Engineer: The target is a type II toxin-antitoxin system VapC family toxin from Bacteroidia.

Target sequence: MGTRYLLDSNTVIDYIAGLHPDEALKWLNQVVDEEINVSVITKIEVLSYNPDKEDNYQILVEFFESAAVFDLTEDIVERTIYLRQKQKIKLPDAVIAATALVNDMKLISRNTKDFKNIKRLEIVDPYKI

Starting minibinder: MKLSREEIREIGERAIREHAEERGIEALEVASMFVRRERDILQFFVQYQYIEGDRERRGFAQLRVDLRKQ

In silico complex, binder last:
């Protein structure tokens, strides 16, 4: 059992846009090759972002077709409610954090400040590898 | 620099073959390949399949090729 990772919306966007430096890309390719885990909220946010180029959309569709997309199960909903009661956190971020915690995954995110006070949540910033 | 569609495909196939070698992946089959070009950089987005043990596995990769370094 290797370490399992959940990708946030910005990580998927940056990965597909080619914004990561070469070392981060090399590591992310290893993660993506093992498995792709995302919240349903990430799929919604990323596919709702509509650049003018249709080939970006098709690449994203193929990406999510290769992914395990985690739905809002009752456990994730309950944990999301808990996180939002305990601290100020935006709903999409709370869902992503809850998904990682319920499923024992580390979160890949460059926005570490958005998640910094969540107990037991491990975060990897791809820009600091 | 102008490249034909066939030339771009050959570059992408070489890049994914190198990726497979780095990962120790045998018998890799490309399921889809998209390319985005920005000046002299080609970015390939590849969905591929391979066999690991007796299981079929699926991978996704982004591969960058700098045409000036070829």
């Amino acid at each position: 059992m290797g370490t399992r990772y959940l990708l946030d919306s910005n990580t998927v966007i940056d990965y597909i846009a080619g914004l990561h430096p070469d070392e981060a890309l090399k590591w992310l390719n290893q993660v993506v090759d093992e498995e792709i885990n995302v919240s349903v909220i990430t799929k919604i946010e990323v596919l709702s972002y509509n650049p003018d180029k249709e080939d970006n959309y098709q690449i994203l569709v193929e990406f999510f077709e290769s992914a395990a997309v985690f739905d809002l199960t009752e456990d994730i909903v309950e944990r999301t409610i808990y996180l939002r009661q305990k601290q100020k956190i935006k709903l999409p971020d709370a869902v992503i954090a809850a998904t990682a915690l319920v499923n024992d995954m580390k979160l890949i995110s460059r926005n570490t400040k958005d998640f910094k006070n969540i107990k037991r949540l491990e975060i990897v910033d791809p820009y600091k590898i | 620099m102008k490249l034909s569609r066939e030339e771009i495909r050959e570059i992408g196939e070489r890049a994914i073959r190198e990726h497979a070698e780095e990962r120790g992946i045998e018998a890799l089959e490309v399921a889809s390949m998209f390319v985005r070009r920005e000046r002299d950089i080609l970015q390939f987005f590849v969905q591929y399949q391979y066999i690991e043990g007796d299981r079929e596995r699926r991978g996704f990769a982004q591969l960058r090729v700098d045409l000036r370094k070829q």

Analyst: All structures and binding effects here are computed estimates, untested by experiment.

Engineer: What would you expect the binder mutations p.Tyr50His/p.Arg58His/p.Phe60Asp/p.Gln62Leu to do to binding?

Analyst: Probably weaken it. Binder Phe60, on strand 3, originally rests against target Ile16, Glu62 and Phe63, where a negative charge seems ill suited. No reliable bound arrangement emerges, so the start remains our baseline.

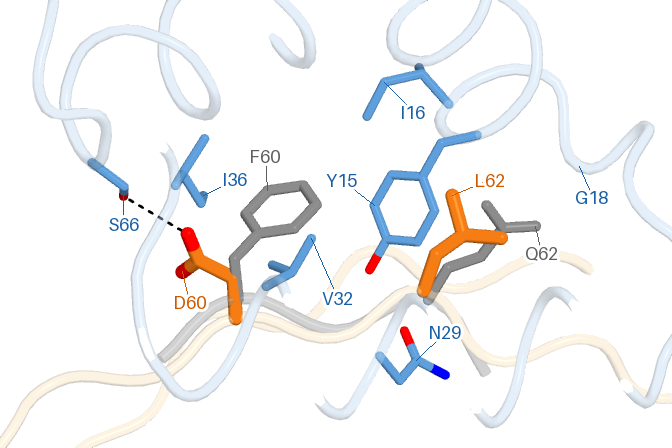
Binder p.Phe60Asp/p.Gln62Leu near target Tyr15 and Ile16, with old side chains gray, new ones orange and target residues blue. The close-ups each come from a single predicted structure, whose polar contacts are dashed; the text counts only contacts that most of the models share.

Engineer: Is my colleague right that p.Arg23Val/p.Gln47Val/p.Phe60Lys/p.Gln62Leu binds more poorly than the baseline?

Analyst: Yes, in the prediction, and its placement is uncertain. Valine cannot keep binder Arg23's salt bridge to target Asp33, and lysine puts charge beside a largely hydrophobic patch. Either could contribute.

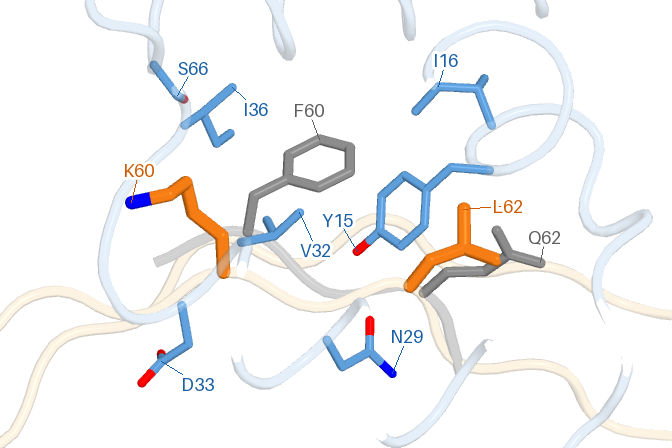
Binder p.Phe60Lys/p.Gln62Leu near target Tyr15, Ile16 and Asn29.

Engineer: Does p.Phe34Met/p.Phe60Glu/p.Ala61Val/p.Arg64Met hurt binding?

Analyst: Yes, it is predicted to, leaving no dependable complex. The binder gives up two interface rings, including Phe34 against target Gln58, Ile59 and Glu62, plus the Arg64 charge that pairs with target Asp22.

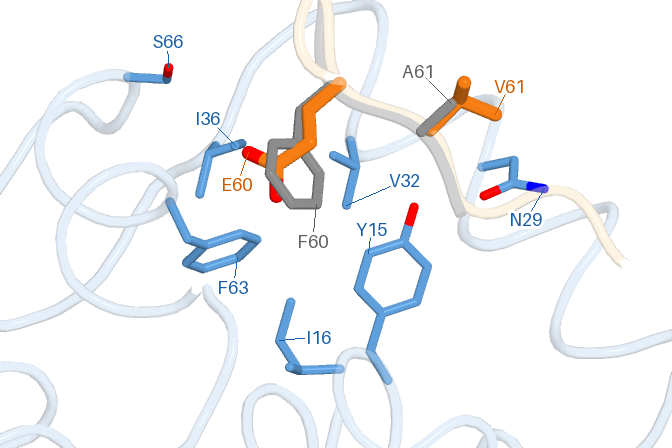
Binder p.Phe60Glu/p.Ala61Val near target Tyr15, Ile16 and Phe63.

Engineer: Which way does affinity move with p.Phe45Tyr/p.Tyr48Phe/p.Arg58Trp/p.Ala61Gly?

Analyst: Sharply downward in the model, with the docking unresolved. Binder Phe45 lies against target Ile16 and Ile59, where burying a hydroxyl may be costly. Binder Tyr48 loses the hydroxyl that bonds to target Asp33, and glycine may loosen strand 3.

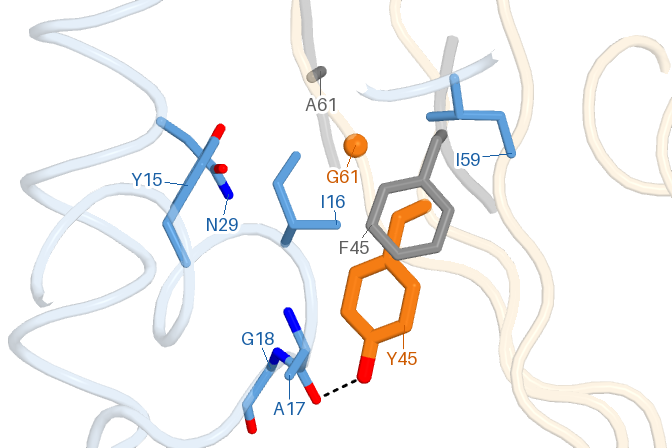
Binder p.Phe45Tyr/p.Ala61Gly near target Tyr15, Ile16 and Ile59.

Engineer: Briefly: p.Arg5Glu/p.Phe34Tyr and binding?

Analyst: A predicted improvement, and our new baseline. On strand 1, binder Tyr34 keeps the ring's packing against target Gln58, Ile59 and Glu62 while adding a hydrogen bond to that glutamate. This is the likelier cause, since binder position 5 makes no lasting contact.

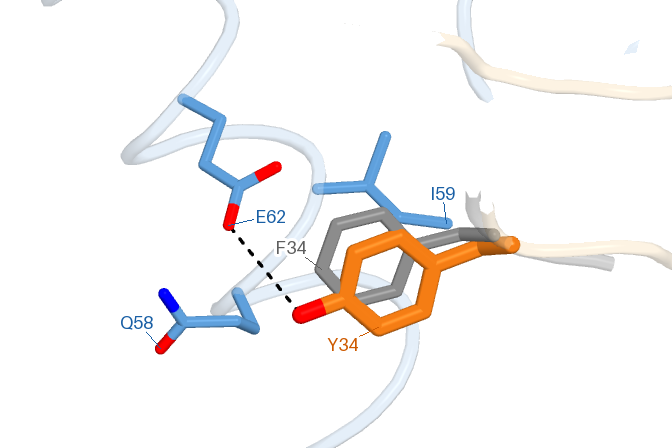
Binder p.Phe34Tyr near target Gln58, Ile59 and Glu62.

Engineer: What do you expect from p.Arg23His/p.Gln47Tyr/p.Gln62Leu/p.Arg64Ser?

Analyst: Probably much weaker binding. Binder Arg23 and Arg64 pair with target Asp33 and Asp22, and neither a mostly neutral histidine nor a short serine is likely to substitute. Without a trustworthy structure, that remains an inference.

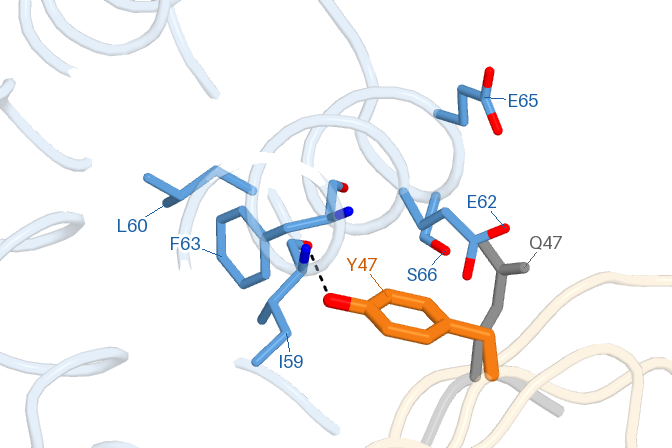
Binder p.Gln47Tyr near target Glu62, Phe63 and Glu65.

Engineer: My colleague thinks p.Arg23Lys/p.Ser32Gly/p.Arg36Lys/p.Gln47Phe binds less well than the baseline. Is that so?

Analyst: Yes, as modelled. Binder Phe47 packs against target Glu62 and Phe63, and binder Lys23 keeps the salt bridge. But binder Gly32 loses serine's hydrogen bond to target Glu62, while binder Lys36 holds target Asn56 and releases the Ile16 and Ala17 backbone. Arginine's branched tip can probably bridge more acceptors than lysine's amine.

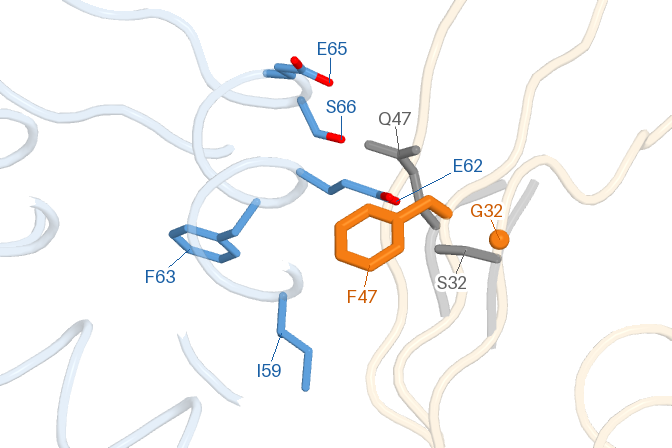
Binder p.Gln47Phe/p.Ser32Gly near target Glu62 and Phe63.

Engineer: Does p.Gln47Phe/p.Arg55Glu hurt binding?

Analyst: No, predicted binding is essentially unchanged, so the baseline stays. Binder position 47, on strand 2, trades hydrogen bonds to target Glu62 and Glu65 for added packing against Ile59 and Phe63. Some strand 3 contacts also disappear, so gains and losses may cancel. Binder position 55 stays off the interface.

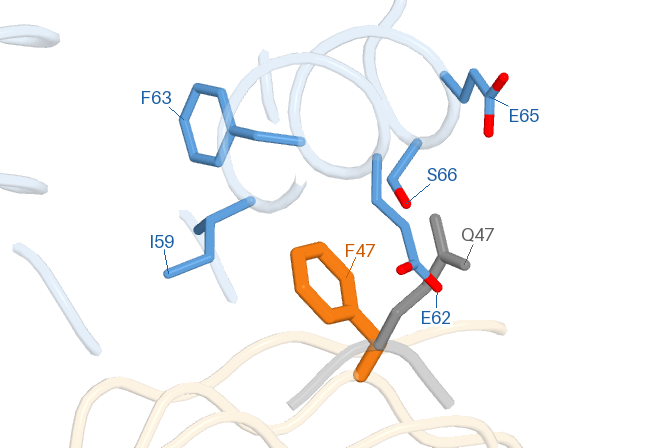
Binder p.Gln47Phe near target Ile59, Glu62 and Phe63.

Engineer: Where does affinity go with p.Arg36Leu/p.Phe45Pro/p.Arg58Glu/p.Gln62Arg?

Analyst: Far downward, by prediction, with no settled binding mode. Leucine cannot reproduce binder Arg36's hydrogen bonds. Proline removes the ring covering target Ile16 and Ile59 and, lacking a backbone amide hydrogen, may disrupt strand 2.

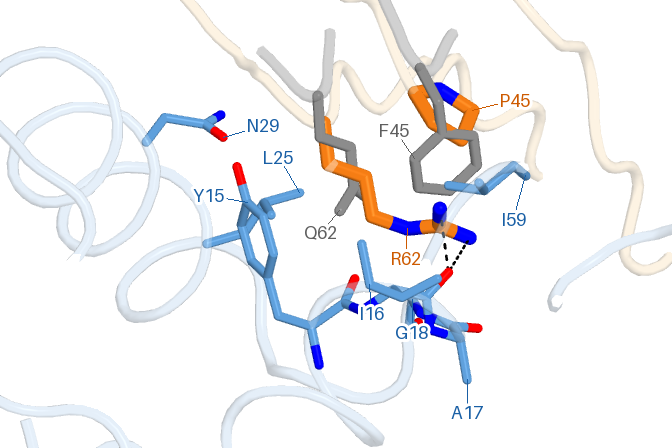
Binder p.Gln62Arg/p.Phe45Pro near target Tyr15, Ile16 and Ile59.

Engineer: In short: p.Arg23Lys/p.Gln47Phe/p.Ala61Ser/p.Gln62Leu and binding?

Analyst: A large predicted gain, making this candidate the baseline. Binder Ser61 adds a hydrogen bond to target Asp33, whose salt bridge survives with lysine. Binder Phe47 covers target Ile59, Glu62 and Phe63. Binder Leu62 sheds hydrogen bonds to target Tyr15 but still leans on it, and binder Phe60 exchanges target Ile16 and Glu62 for Ile36.

Only the serine is new, the other mutations having appeared in unsuccessful candidates. It may be decisive, or the combination may fit better; nothing isolates it.

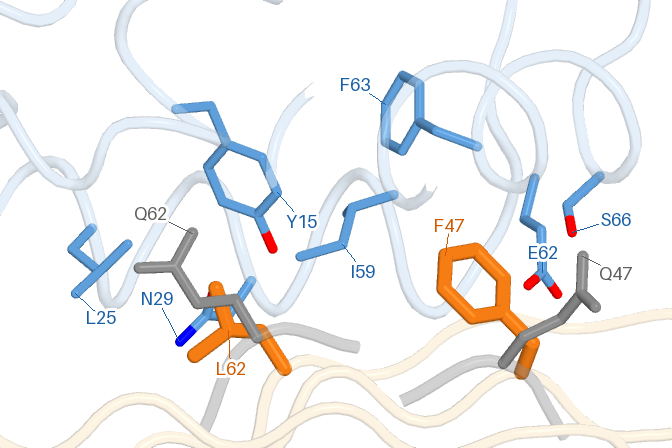
Binder p.Gln62Leu/p.Gln47Phe near target Tyr15, Ile59 and Phe63.

Engineer: What should p.Tyr34Lys/p.Phe47Arg do to binding strength?

Analyst: Probably reduce it greatly. Binder Lys34 and Arg47 form salt bridges with target Glu62 and Glu65, but the former loses contact with target Gln58, the latter with Ile59 and Phe63. Charge pairing apparently cannot repay the lost aromatic packing.

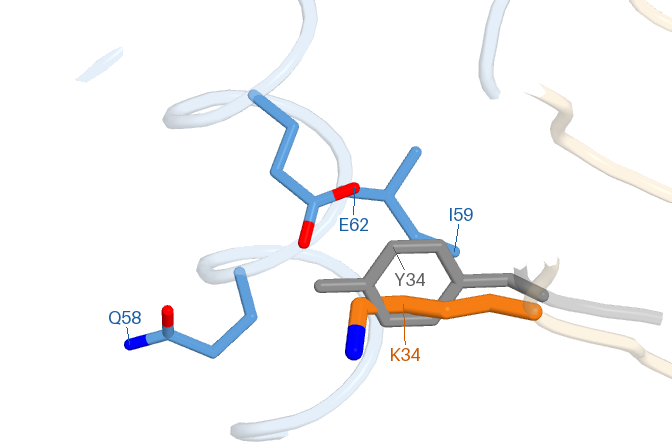
Binder p.Tyr34Lys near target Gln58, Ile59 and Glu62.

Engineer: Is p.Phe45Leu/p.Phe47Tyr/p.Phe60Asp/p.Arg64Tyr weaker than the baseline, as my colleague suspects?

Analyst: Yes, it is computed to be far weaker, and cannot be placed reliably. Binder Phe60 sits among target Tyr15, Val32, Ile36 and Phe63, probably poor company for aspartate. The charge partner for target Asp22 also goes, and two other rings change, so blame cannot be apportioned.

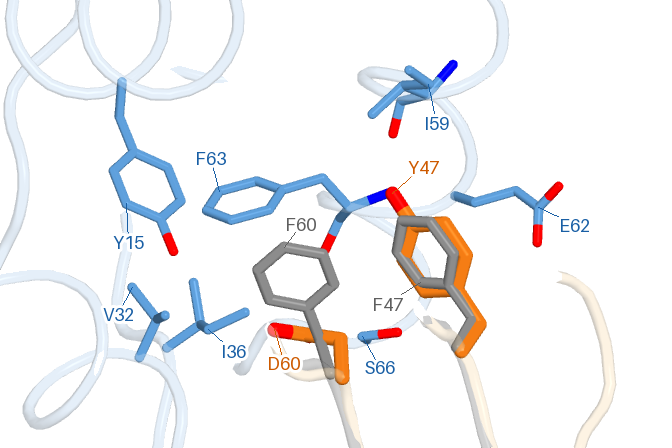
Binder p.Phe60Asp/p.Phe47Tyr, overlaid on the earlier design's pose, near target Val32, Ile36 and Phe63.

Engineer: Does p.His19Tyr/p.Tyr34Phe harm binding?

Analyst: Yes, severely in the prediction. Binder His19, on helix 1, hydrogen-bonds to target Asp33, whereas the bulkier tyrosine only grazes it. Binder Ser61's bond and Lys23's packing there vanish too. Binder Phe34 loses the bond to target Glu62 and contact with Gln58, so both sites plausibly contribute.

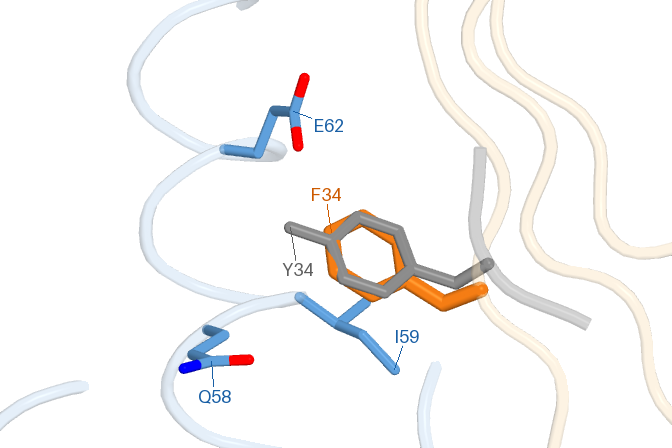
Binder p.Tyr34Phe near target Gln58, Ile59 and Glu62.

Engineer: Which direction does affinity take with p.Glu21Arg/p.Ala31Lys/p.Met33Ile/p.Gly59Ala?

Analyst: Upward, as modelled, and all four join the baseline. Binder Lys31 reaches from strand 1 to form a salt bridge with target Glu65, where alanine offers no contact. This may help because it sacrifices no ring. The other three mutations make little or no contact, though they could affect the fold.

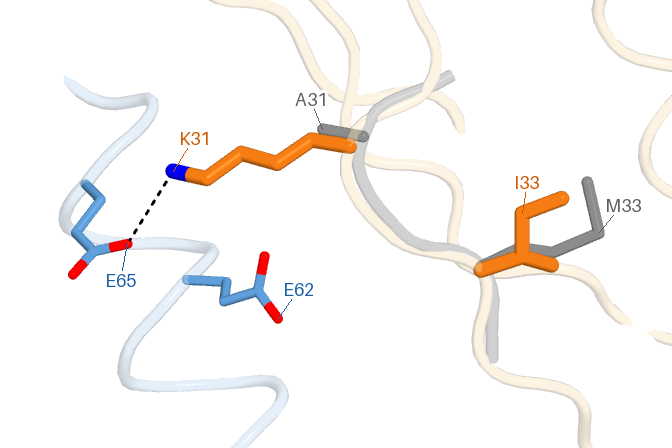
Binder p.Ala31Lys/p.Met33Ile with target Glu62 and Glu65.

Engineer: Briefly: p.Lys2Asn/p.Gln70Leu and binding?

Analyst: No appreciable effect is predicted, and the baseline stands. Both positions lie in the binder's terminal loops, without sustained target contact before or after.

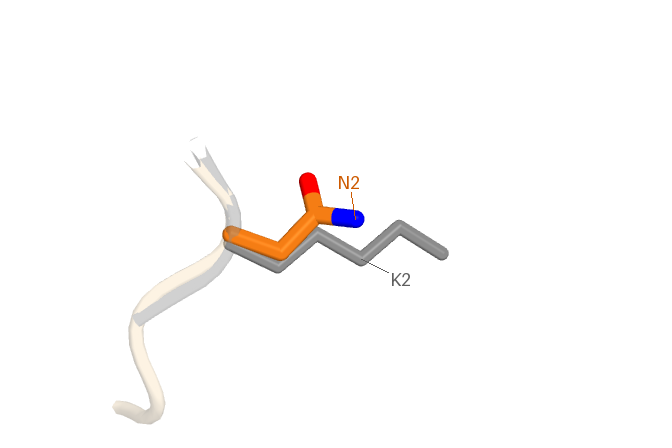
Binder p.Lys2Asn, with no target residue close enough to draw.

Engineer: What would you expect of p.Lys23Leu/p.Tyr34Trp/p.Arg36Val/p.Ser61Asn?

Analyst: Probably much weaker binding, with no convincing bound structure. Leucine cannot pair with target Asp33, nor can valine's side chain hydrogen-bond to target Ile16 and Asn56. The larger residues at binder positions 34 and 61 may also disturb existing bonds.

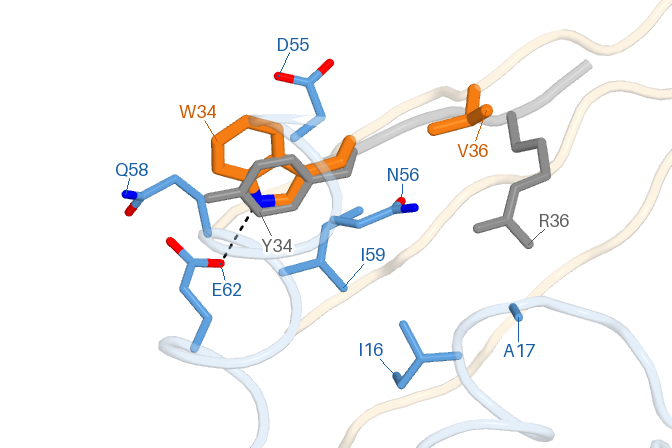
Binder p.Tyr34Trp/p.Arg36Val near target Ile16, Asn56 and Glu62.

Engineer: Which design is best overall?

Analyst: The one carrying p.Arg5Glu/p.Glu21Arg/p.Arg23Lys/p.Ala31Lys/p.Met33Ile/p.Phe34Tyr/p.Gln47Phe/p.Gly59Ala/p.Ala61Ser/p.Gln62Leu. It is predicted to bind far better than the start, with a confidently modelled interface.

Final sequence: MKLSEEEIREIGERAIREHAREKGIEALEVKSIYVRRERDILQFFVFYQYIEGDRERRAFSLLRVDLRKQ

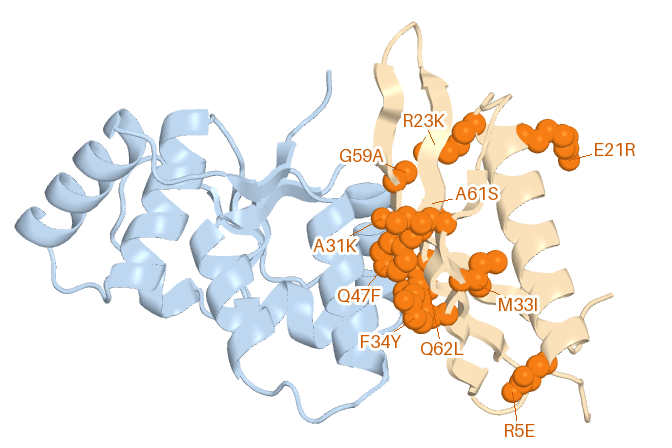
The final complex, with the target pale blue, the binder pale orange and side chains that differ from the start as orange spheres.

Engineer: What does this target want from a binder?

Analyst: The predictions favor a hydrophobic center: binder Phe45, Phe47, Phe60 and Leu62 over target Tyr15, Ile16, Val32, Ile36, Ile59 and Phe63. At binder position 34 they favor tyrosine, which both packs and hydrogen-bonds to target Glu62.

Around that center, they favor hydrogen-bond donors and positive charges. Binder His19, Lys23 and Ser61 converge on target Asp33, binder Lys31 and Ser32 engage target Glu65 and Glu62, and binder Arg36 links target Asn56 to the Ile16 backbone.

They disfavor replacing interface rings with charges, putting proline or glycine into the contacting strands, and stripping away those polar partners. Because the mutations come in groups, each single-position preference remains an inference.